Side-chain swaps in a nanobody against a Streptococcus suis DNA alkylation repair protein

The target was a DNA alkylation repair protein from Streptococcus suis, possibly just one domain of it.

Target sequence: MTELNTILTQLQAASHAGTLKRYEKIGETKPYYGVPMGAISGIAKAYKNRLDLFAPLWQTGVLEAQYLAIQIAKNKPDQLPQADLENCLNEQISVNVLDKLASIILSKRKDSRVWEEDLLAKDQAIFQRLGWFLRAKYFVG

The site combined helical surface with neighbouring loops. It took in the target's N-terminal helix around L4, N5 and L8, the loop from K30 to Y33, and the stretch around Q59 and T60. The binder was a nanobody of 114 residues.

Starting nanobody: QVQLQESGGGLVQAGGSLRLSCAASGSTDTFDSMGWYRQAPGKQREFVAISVFEHIFYAGSVKGRFTISRDNAKNTVYLQMNSLEPEDTAVYYCNVRSGGRQYWGQGTQVTVSA

Here is the predicted structure of the unmutated complex.
Amino acid sequence: MTELNTILTQLQAASHAGTLKRYEKIGETKPYYGVPMGAISGIAKAYKNRLDLFAPLWQTGVLEAQYLAIQIAKNKPDQLPQADLENCLNEQISVNVLDKLASIILSKRKDSRVWEEDLLAKDQAIFQRLGWFLRAKYFVG
Amino acid sequence: QVQLQESGGGLVQAGGSLRLSCAASGSTDTFDSMGWYRQAPGKQREFVAISVFEHIFYAGSVKGRFTISRDNAKNTVYLQMNSLEPEDTAVYYCNVRSGGRQYWGQGTQVTVSA
């Protein structure tokens, strides 16, 4: 709990006026600090492979915390518990965040084809989109 | 087992104000996150305002008009809604989070007439 708040404070401190203006201009509908991706990647280095932080960060609902969770786990995609990944699939999550989850994590897992099939079978278009993304990535290569 | 009790919804004319409350019970420690979402007919549920620890976020459409606050001693989150517009008409849902678990209230109707 206190570590999670410390990480959020680090994200807030990395807020950048240009990134804030960009999110305001595009009308971003999810909570955000306005942190550039490079700064998120920099913060992730201190928490490399801390897979125990993935679920707590993701569940904050804050855009940059979810990007950070993905960056923390990017080198060990198969070691993220399936339950943690299943809990990522909800309709309140930004499509851009879900696309990063698919490209950086799901597509790199040994069970990527199972995830593809499961996502395509969902009723919700947002998850079917992820399934199609995984299928396209598999065939393109 | 966490139970959420929303209150404060109702019918109000445009320009009016409402204050929503959501009390959480069920013998949990403090919540990491407490906040409000809303869902209008035919639309997806959308974020309105959340408090994650001391970090507060507002949706752009309500910023400056709505104020979230929380009383951790009572495990209660509030939403002061000022300058209400017909576009704010929706079911408002309380959401709280602790220990990786997320809980939703049953929702309270807010209706803003022209």

Residues are numbered sequentially along each chain, not by an antibody scheme. Every structure and every effect on binding described here was predicted by computation, not measured. Each mutant was made from, and compared with, the best design up to that point, called the baseline. All swaps were in the nanobody.

Mutant 1. With R97K/Q102E, both in CDR3, predicted affinity was higher than for the starting design. The nanobody's R97 had hydrogen-bonded to the backbone of target Q59 and also rested against that residue. Lysine kept the bond without the packing, which suggested that a slimmer positively charged donor was enough here. Position 102 had no lasting contact with the target as either glutamine or glutamate. The contacts did not explain the gain, and neither swap could be credited alone. Both were carried into the new baseline.

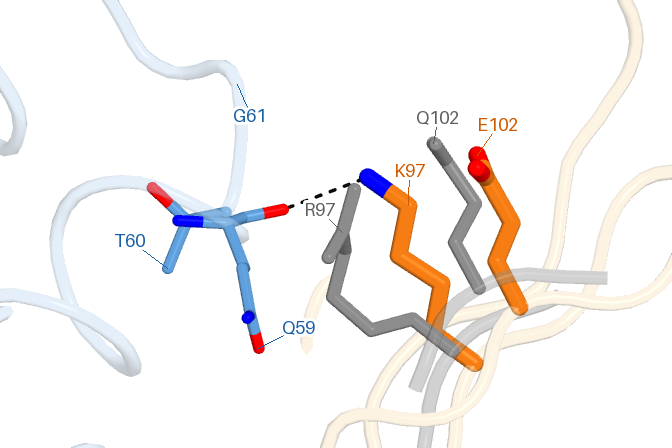
R97K/Q102E near target Q59, T60 and G61, with old side chains in gray, new ones in orange and target residues in blue. Here and below, any dashes link polar atoms that lie close in one sampled model; some don't hold up in repeat predictions, and the text doesn't count them.

Mutant 2. V52A/F57Y, in CDR2, was much less likely to bind, by the model. In the baseline, the nanobody's V52 lay against target L8 and T60, while its F57 sat among target P31, Y32, Y33 and V62. The mutant could not be placed reliably, so its contacts were unknown. Alanine may have left a gap, or tyrosine's hydroxyl may have suited the largely nonpolar patch poorly. The baseline stayed as it was.

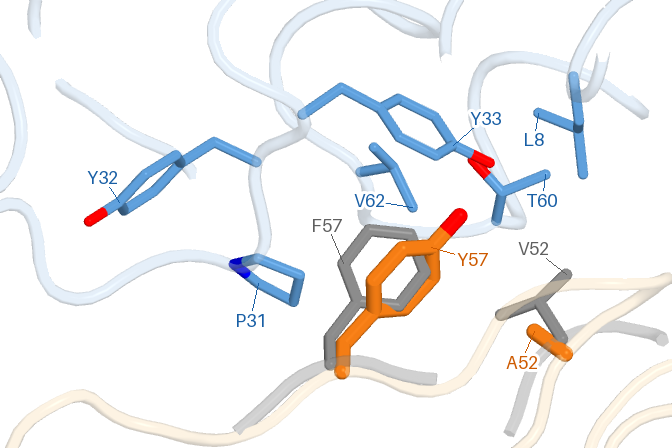
V52A/F57Y laid onto the earlier design's pose, with target L8, P31, Y32, Y33, T60 and V62.

Mutant 3. The CDR2 pair V52T/F53V lowered predicted affinity. The nanobody's F53 had covered target M1, L4, N5 and L8, next to where V52 met L8 and T60. Neither replacement kept a stable contact. The nanobody's E54 and H55 also lost their hydrogen bonds to target N5, and its I50 left target P31. Framework residues E46 and F47 found new contacts at target T29, and F47 at Y32 as well. A more polar side chain at 52 and a smaller one at 53 apparently let CDR2 slip from the helix. Neither was kept.

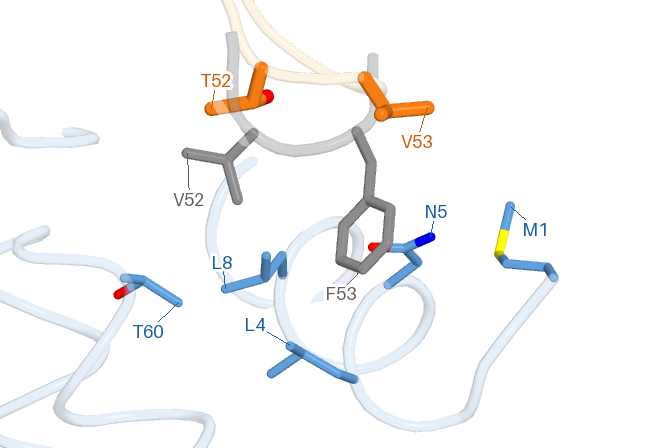
V52T/F53V with target M1, L4, N5, L8 and T60.

Mutant 4. H55T/G100Q, in CDR2 and CDR3, was less likely to bind, by the model. The baseline's H55 hydrogen-bonded to target N5, T9, Q12 and Y33, and its ring fitted against L8, T9, Q12 and Y33. Threonine retained only the bond to Q12 and the packing with Y33, and the neighbouring nanobody E54 lost its bond to target N5. At 100, glycine had only grazed target Q59, whereas glutamine reached target A55. The thinner network around 55 was the likelier cause, since threonine lacks histidine's reach and flat ring, but the swaps were not separated. The mutant was dropped.

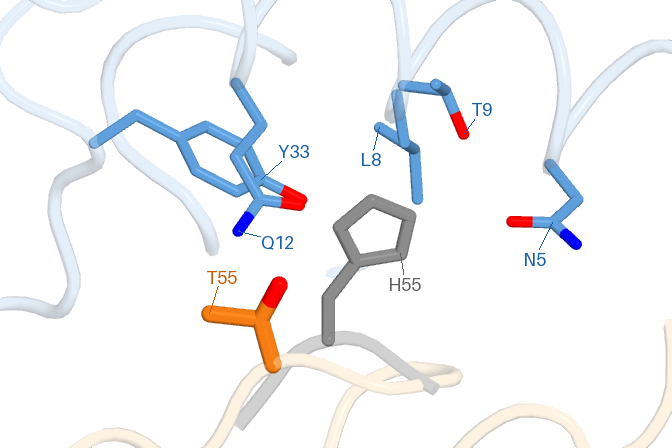
H55T with target N5, T9, Q12, L8 and Y33.

Mutant 5. For I50N/G100E, in CDR2 and CDR3, predicted affinity was much lower. Asparagine at 50 still touched target P31, as isoleucine had. Residue 100 went from brushing target Q59 to lying against it and forming a backbone hydrogen bond with it. The contacts alone therefore did not account for the fall. A polar amide against proline, or a charge partly withdrawn from water, could have cost more than the new contacts returned. The baseline was unchanged.

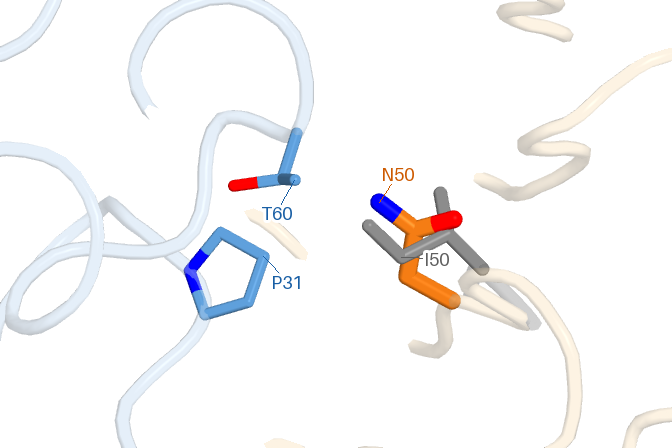
I50N with target P31 and T60.

Mutant 6. D29T, in CDR1, left predicted affinity about the same. Neither the aspartate nor the threonine engaged the target consistently. Removing a negative charge this far from the contact surface seemed to matter little, and the swap was not adopted.

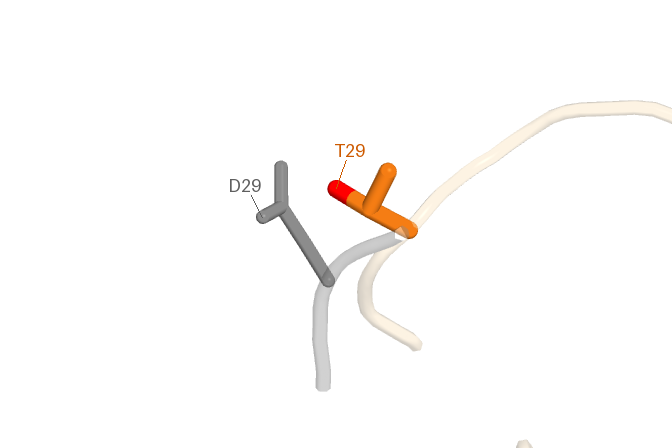
D29T, with no target residue close enough to be drawn.

Mutant 7. D32E/I56L, in CDR1 and CDR2, was about as likely to bind as the baseline, by the model. The nanobody's D32 had no persistent partner in the baseline, and the longer glutamate only skimmed target L4, a nonpolar residue with little to offer a carboxylate. Position 56 stayed out of steady contact with either side chain. Both conservative swaps were left behind.

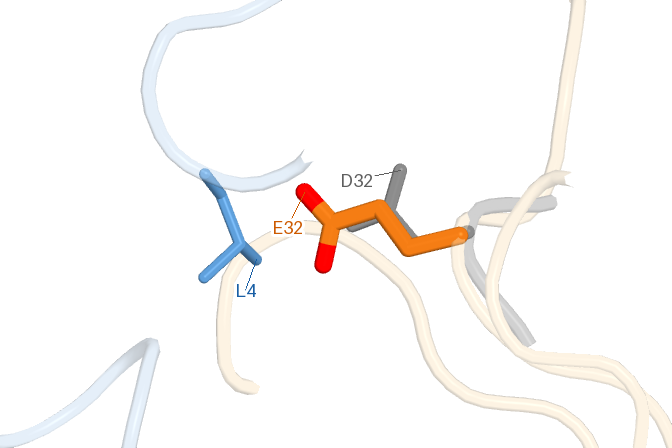
D32E with target L4.

Mutant 8. Predicted affinity was far lower with F53W/K97Q, in CDR2 and CDR3. The baseline's F53 rested on the target's N-terminal helix, and its K97 bonded to the backbone of target Q59. No trustworthy arrangement of the mutant complex emerged. Tryptophan may have been too bulky for phenylalanine's place, and neutral glutamine may have been a poorer partner for the backbone than lysine. Either could have been responsible, and neither was retained.

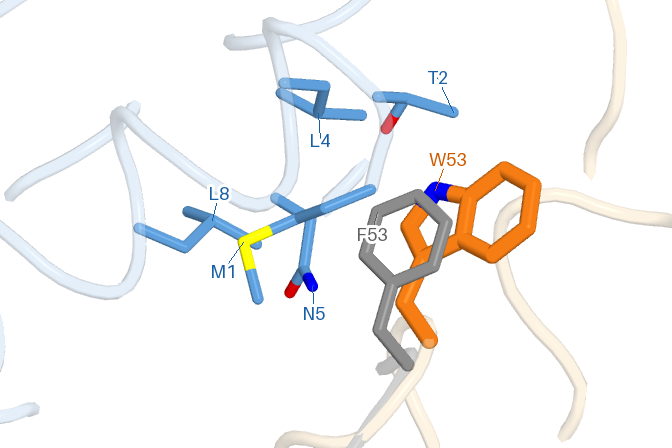
F53W with target M1, T2, L4, N5 and L8.

Mutant 9. I50L/F57W, both in CDR2, gave lower predicted affinity. Leucine preserved the contact with target P31. Tryptophan met the same target residues as phenylalanine had, P31, Y32, Y33 and V62, and added a hydrogen bond to the backbone of Y32. Elsewhere, however, the nanobody's V52 came away from target T60 and its H55 lost the bond to target Q12. The altered shapes may have nudged the rest of the loop, so that a local gain came at the neighbours' expense. The baseline stood.

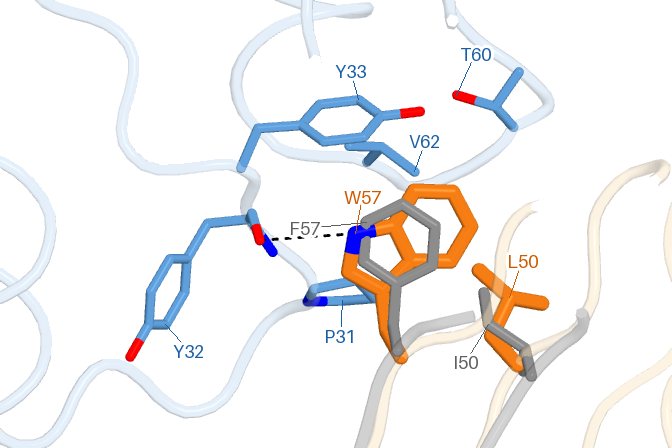
I50L/F57W with target P31, Y32, Y33, T60 and V62.

Mutant 10. By the model, the CDR2 pair H55L/F57W was far less likely to bind. The nanobody's H55 had linked the target's N-terminal helix to Y33, with F57 against the adjoining loop. The mutant's placement was too uncertain to read contacts from. Leucine's side chain cannot form hydrogen bonds, so histidine's polar network was necessarily forfeited. Tryptophan at 57 had still allowed a defined complex in mutant 9, which cast suspicion on H55L without isolating it. The pair was discarded.

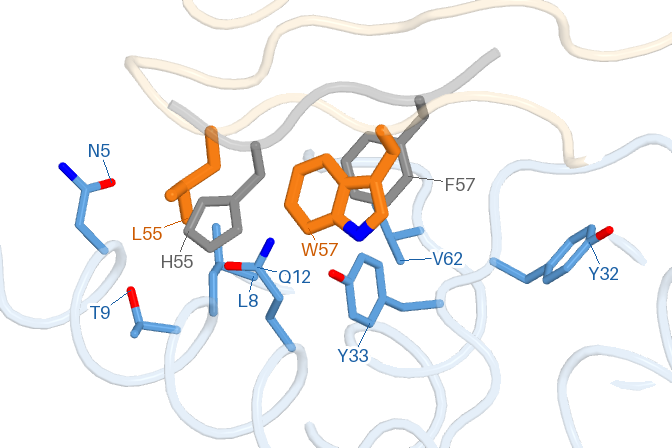
H55L/F57W with target N5, L8, T9, Q12, Y32, Y33 and V62.

Mutant 11. The single CDR3 swap G100D lowered predicted affinity. Like glycine, aspartate made only glancing contact with target Q59. It probably brought a charge to the edge of the interface with no useful packing or partner in return. This agreed with the poor showing of the glutamate-bearing mutant 5, although that one had carried a second swap. Glycine remained in the baseline.

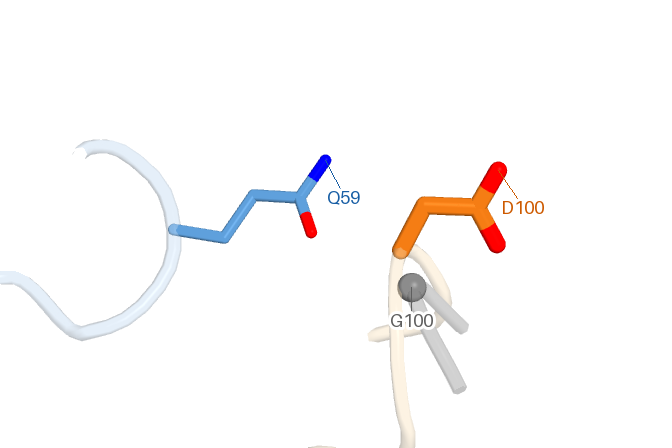
G100D with target Q59.

Mutant 12. V52P/F53W, in CDR2, brought much lower predicted affinity. Proline still met target L8 and T60, but tryptophan held only target M1 and L4, giving up phenylalanine's contacts with N5 and L8. The nanobody's H55 lost its bond to target Q12, while its E54 gained packing with target N5. In CDR3, G100 and E102 formed new hydrogen bonds to target N87 and N90, respectively. Those distant changes suggested that the nanobody had shifted, perhaps because of proline's rigid backbone or tryptophan's bulk. The mutant was set aside.

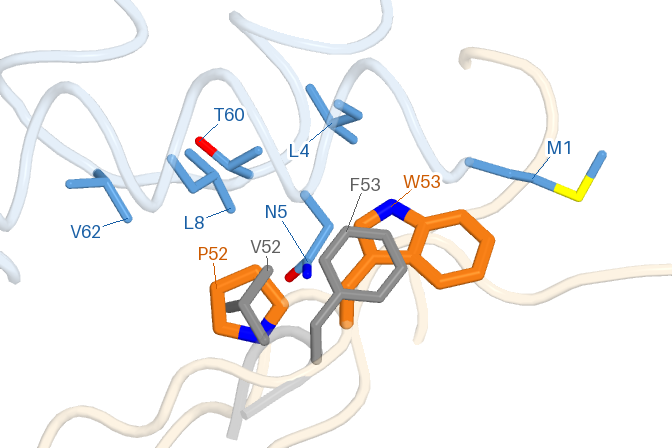
V52P/F53W with target M1, L4, N5, L8, T60 and V62.

Mutant 13. F53L/F57W, also in CDR2, was much less likely to bind, by the model. It replaced both the phenylalanine lying on the target's N-terminal helix and the one beside target P31 to Y33, and no dependable binding position was found. Leucine kept nonpolar character at 53 but lost the flat ring. Valine, tryptophan and leucine at 53 had all appeared in poorer mutants, suggesting a need for phenylalanine's shape, though each came with another swap. The baseline was retained.

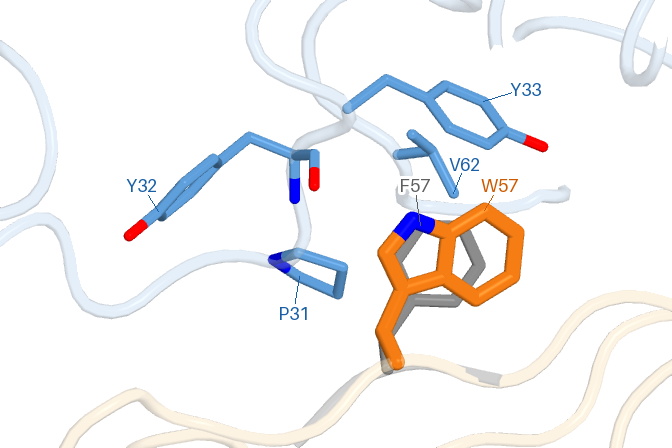
F57W with target P31, Y32, Y33 and V62.

Mutant 14. The single CDR3 swap G100L raised predicted affinity. Where glycine had scarcely reached target Q59, leucine settled against target A55 and P56 and formed a backbone hydrogen bond with Q59. Alanine and proline offer a small nonpolar surface, which leucine could plausibly cover without the cost of burying a polar group. That reading also fitted the poorer mutants with aspartate, glutamate or glutamine here. Because the swap came alone, the gain belonged to it, and L100 joined the baseline.

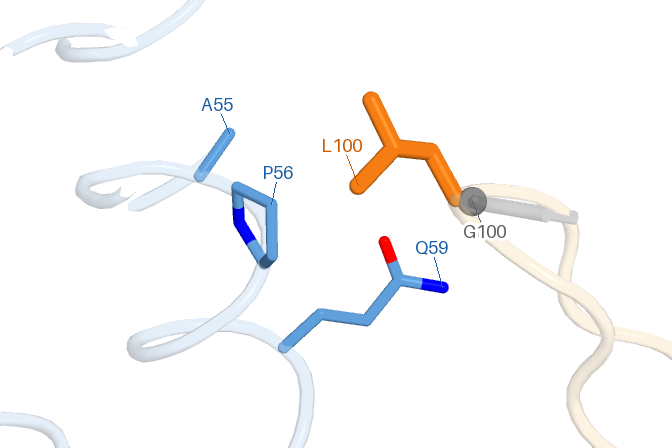
G100L with target A55, P56 and Q59.

Mutant 15. With T30S/V52I, in CDR1 and CDR2, predicted affinity was higher. The nanobody's position 30 had no regular contact before or after. Isoleucine at 52 kept valine's contact with target T60 but not the one with L8, and the nanobody's I50 no longer lay against target P31. The contacts offered no clear reason for the improvement. Isoleucine preserved valine's branched, nonpolar character, unlike alanine or threonine, but its share of the gain was not isolated. Both swaps were kept.

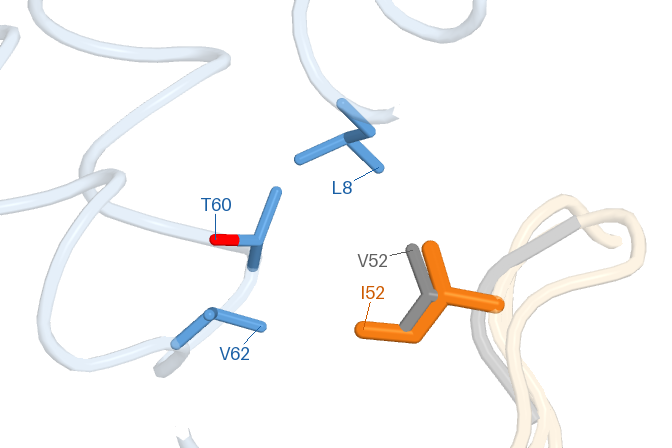
V52I with target L8, T60 and V62.

The best design overall was mutant 15, which carried T30S/V52I/R97K/G100L/Q102E relative to the start. Its predicted affinity was much higher than the starting nanobody's, and its interface was modelled with confidence.

Final nanobody: QVQLQESGGGLVQAGGSLRLSCAASGSTDSFDSMGWYRQAPGKQREFVAISIFEHIFYAGSVKGRFTISRDNAKNTVYLQMNSLEPEDTAVYYCNVKSGLREYWGQGTQVTVSA

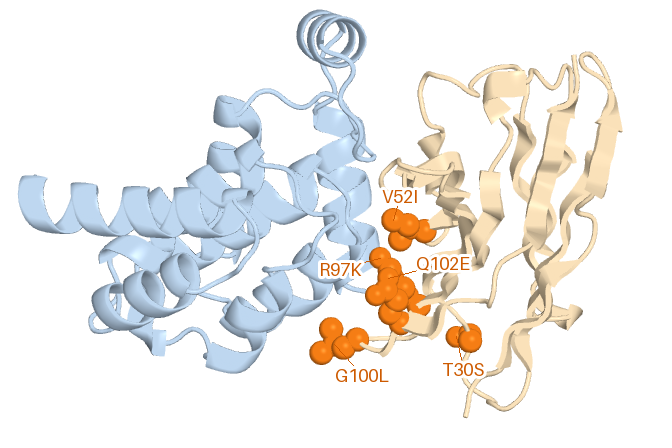
The whole final complex, with the target in pale blue, the nanobody in pale orange and the side chains that differ from the start as orange spheres.

For this target, the predictions favored an interface centred on the nanobody's CDR2. They favored phenylalanine at 53 against target L4, N5 and L8, and histidine at 55 bonding to target N5, T9, Q12 and Y33. Phenylalanine was also preferred at 57, against target P31, Y32, Y33 and V62, as was a branched nonpolar side chain at 52 beside target T60. The nanobody's E54, bonded to target N5, and framework F47, against target K30 and P31, contributed contacts but were never varied. In CDR3, the favored arrangement was lysine at 97, donating a hydrogen bond to the backbone of target Q59, and leucine at 100, covering target A55 and P56.

The predictions disfavored an acidic residue at 100. They also went against mutants that resized either CDR2 phenylalanine, replaced H55 or I50, or put alanine, threonine or proline at 52, although all of that evidence came from paired swaps. The changes tried at nanobody positions 29, 32 and 56 made little difference. New hydrogen bonds were no guarantee of higher predicted affinity, and the clearest gain came from adding nonpolar contact at the edge while leaving the CDR2 core in place.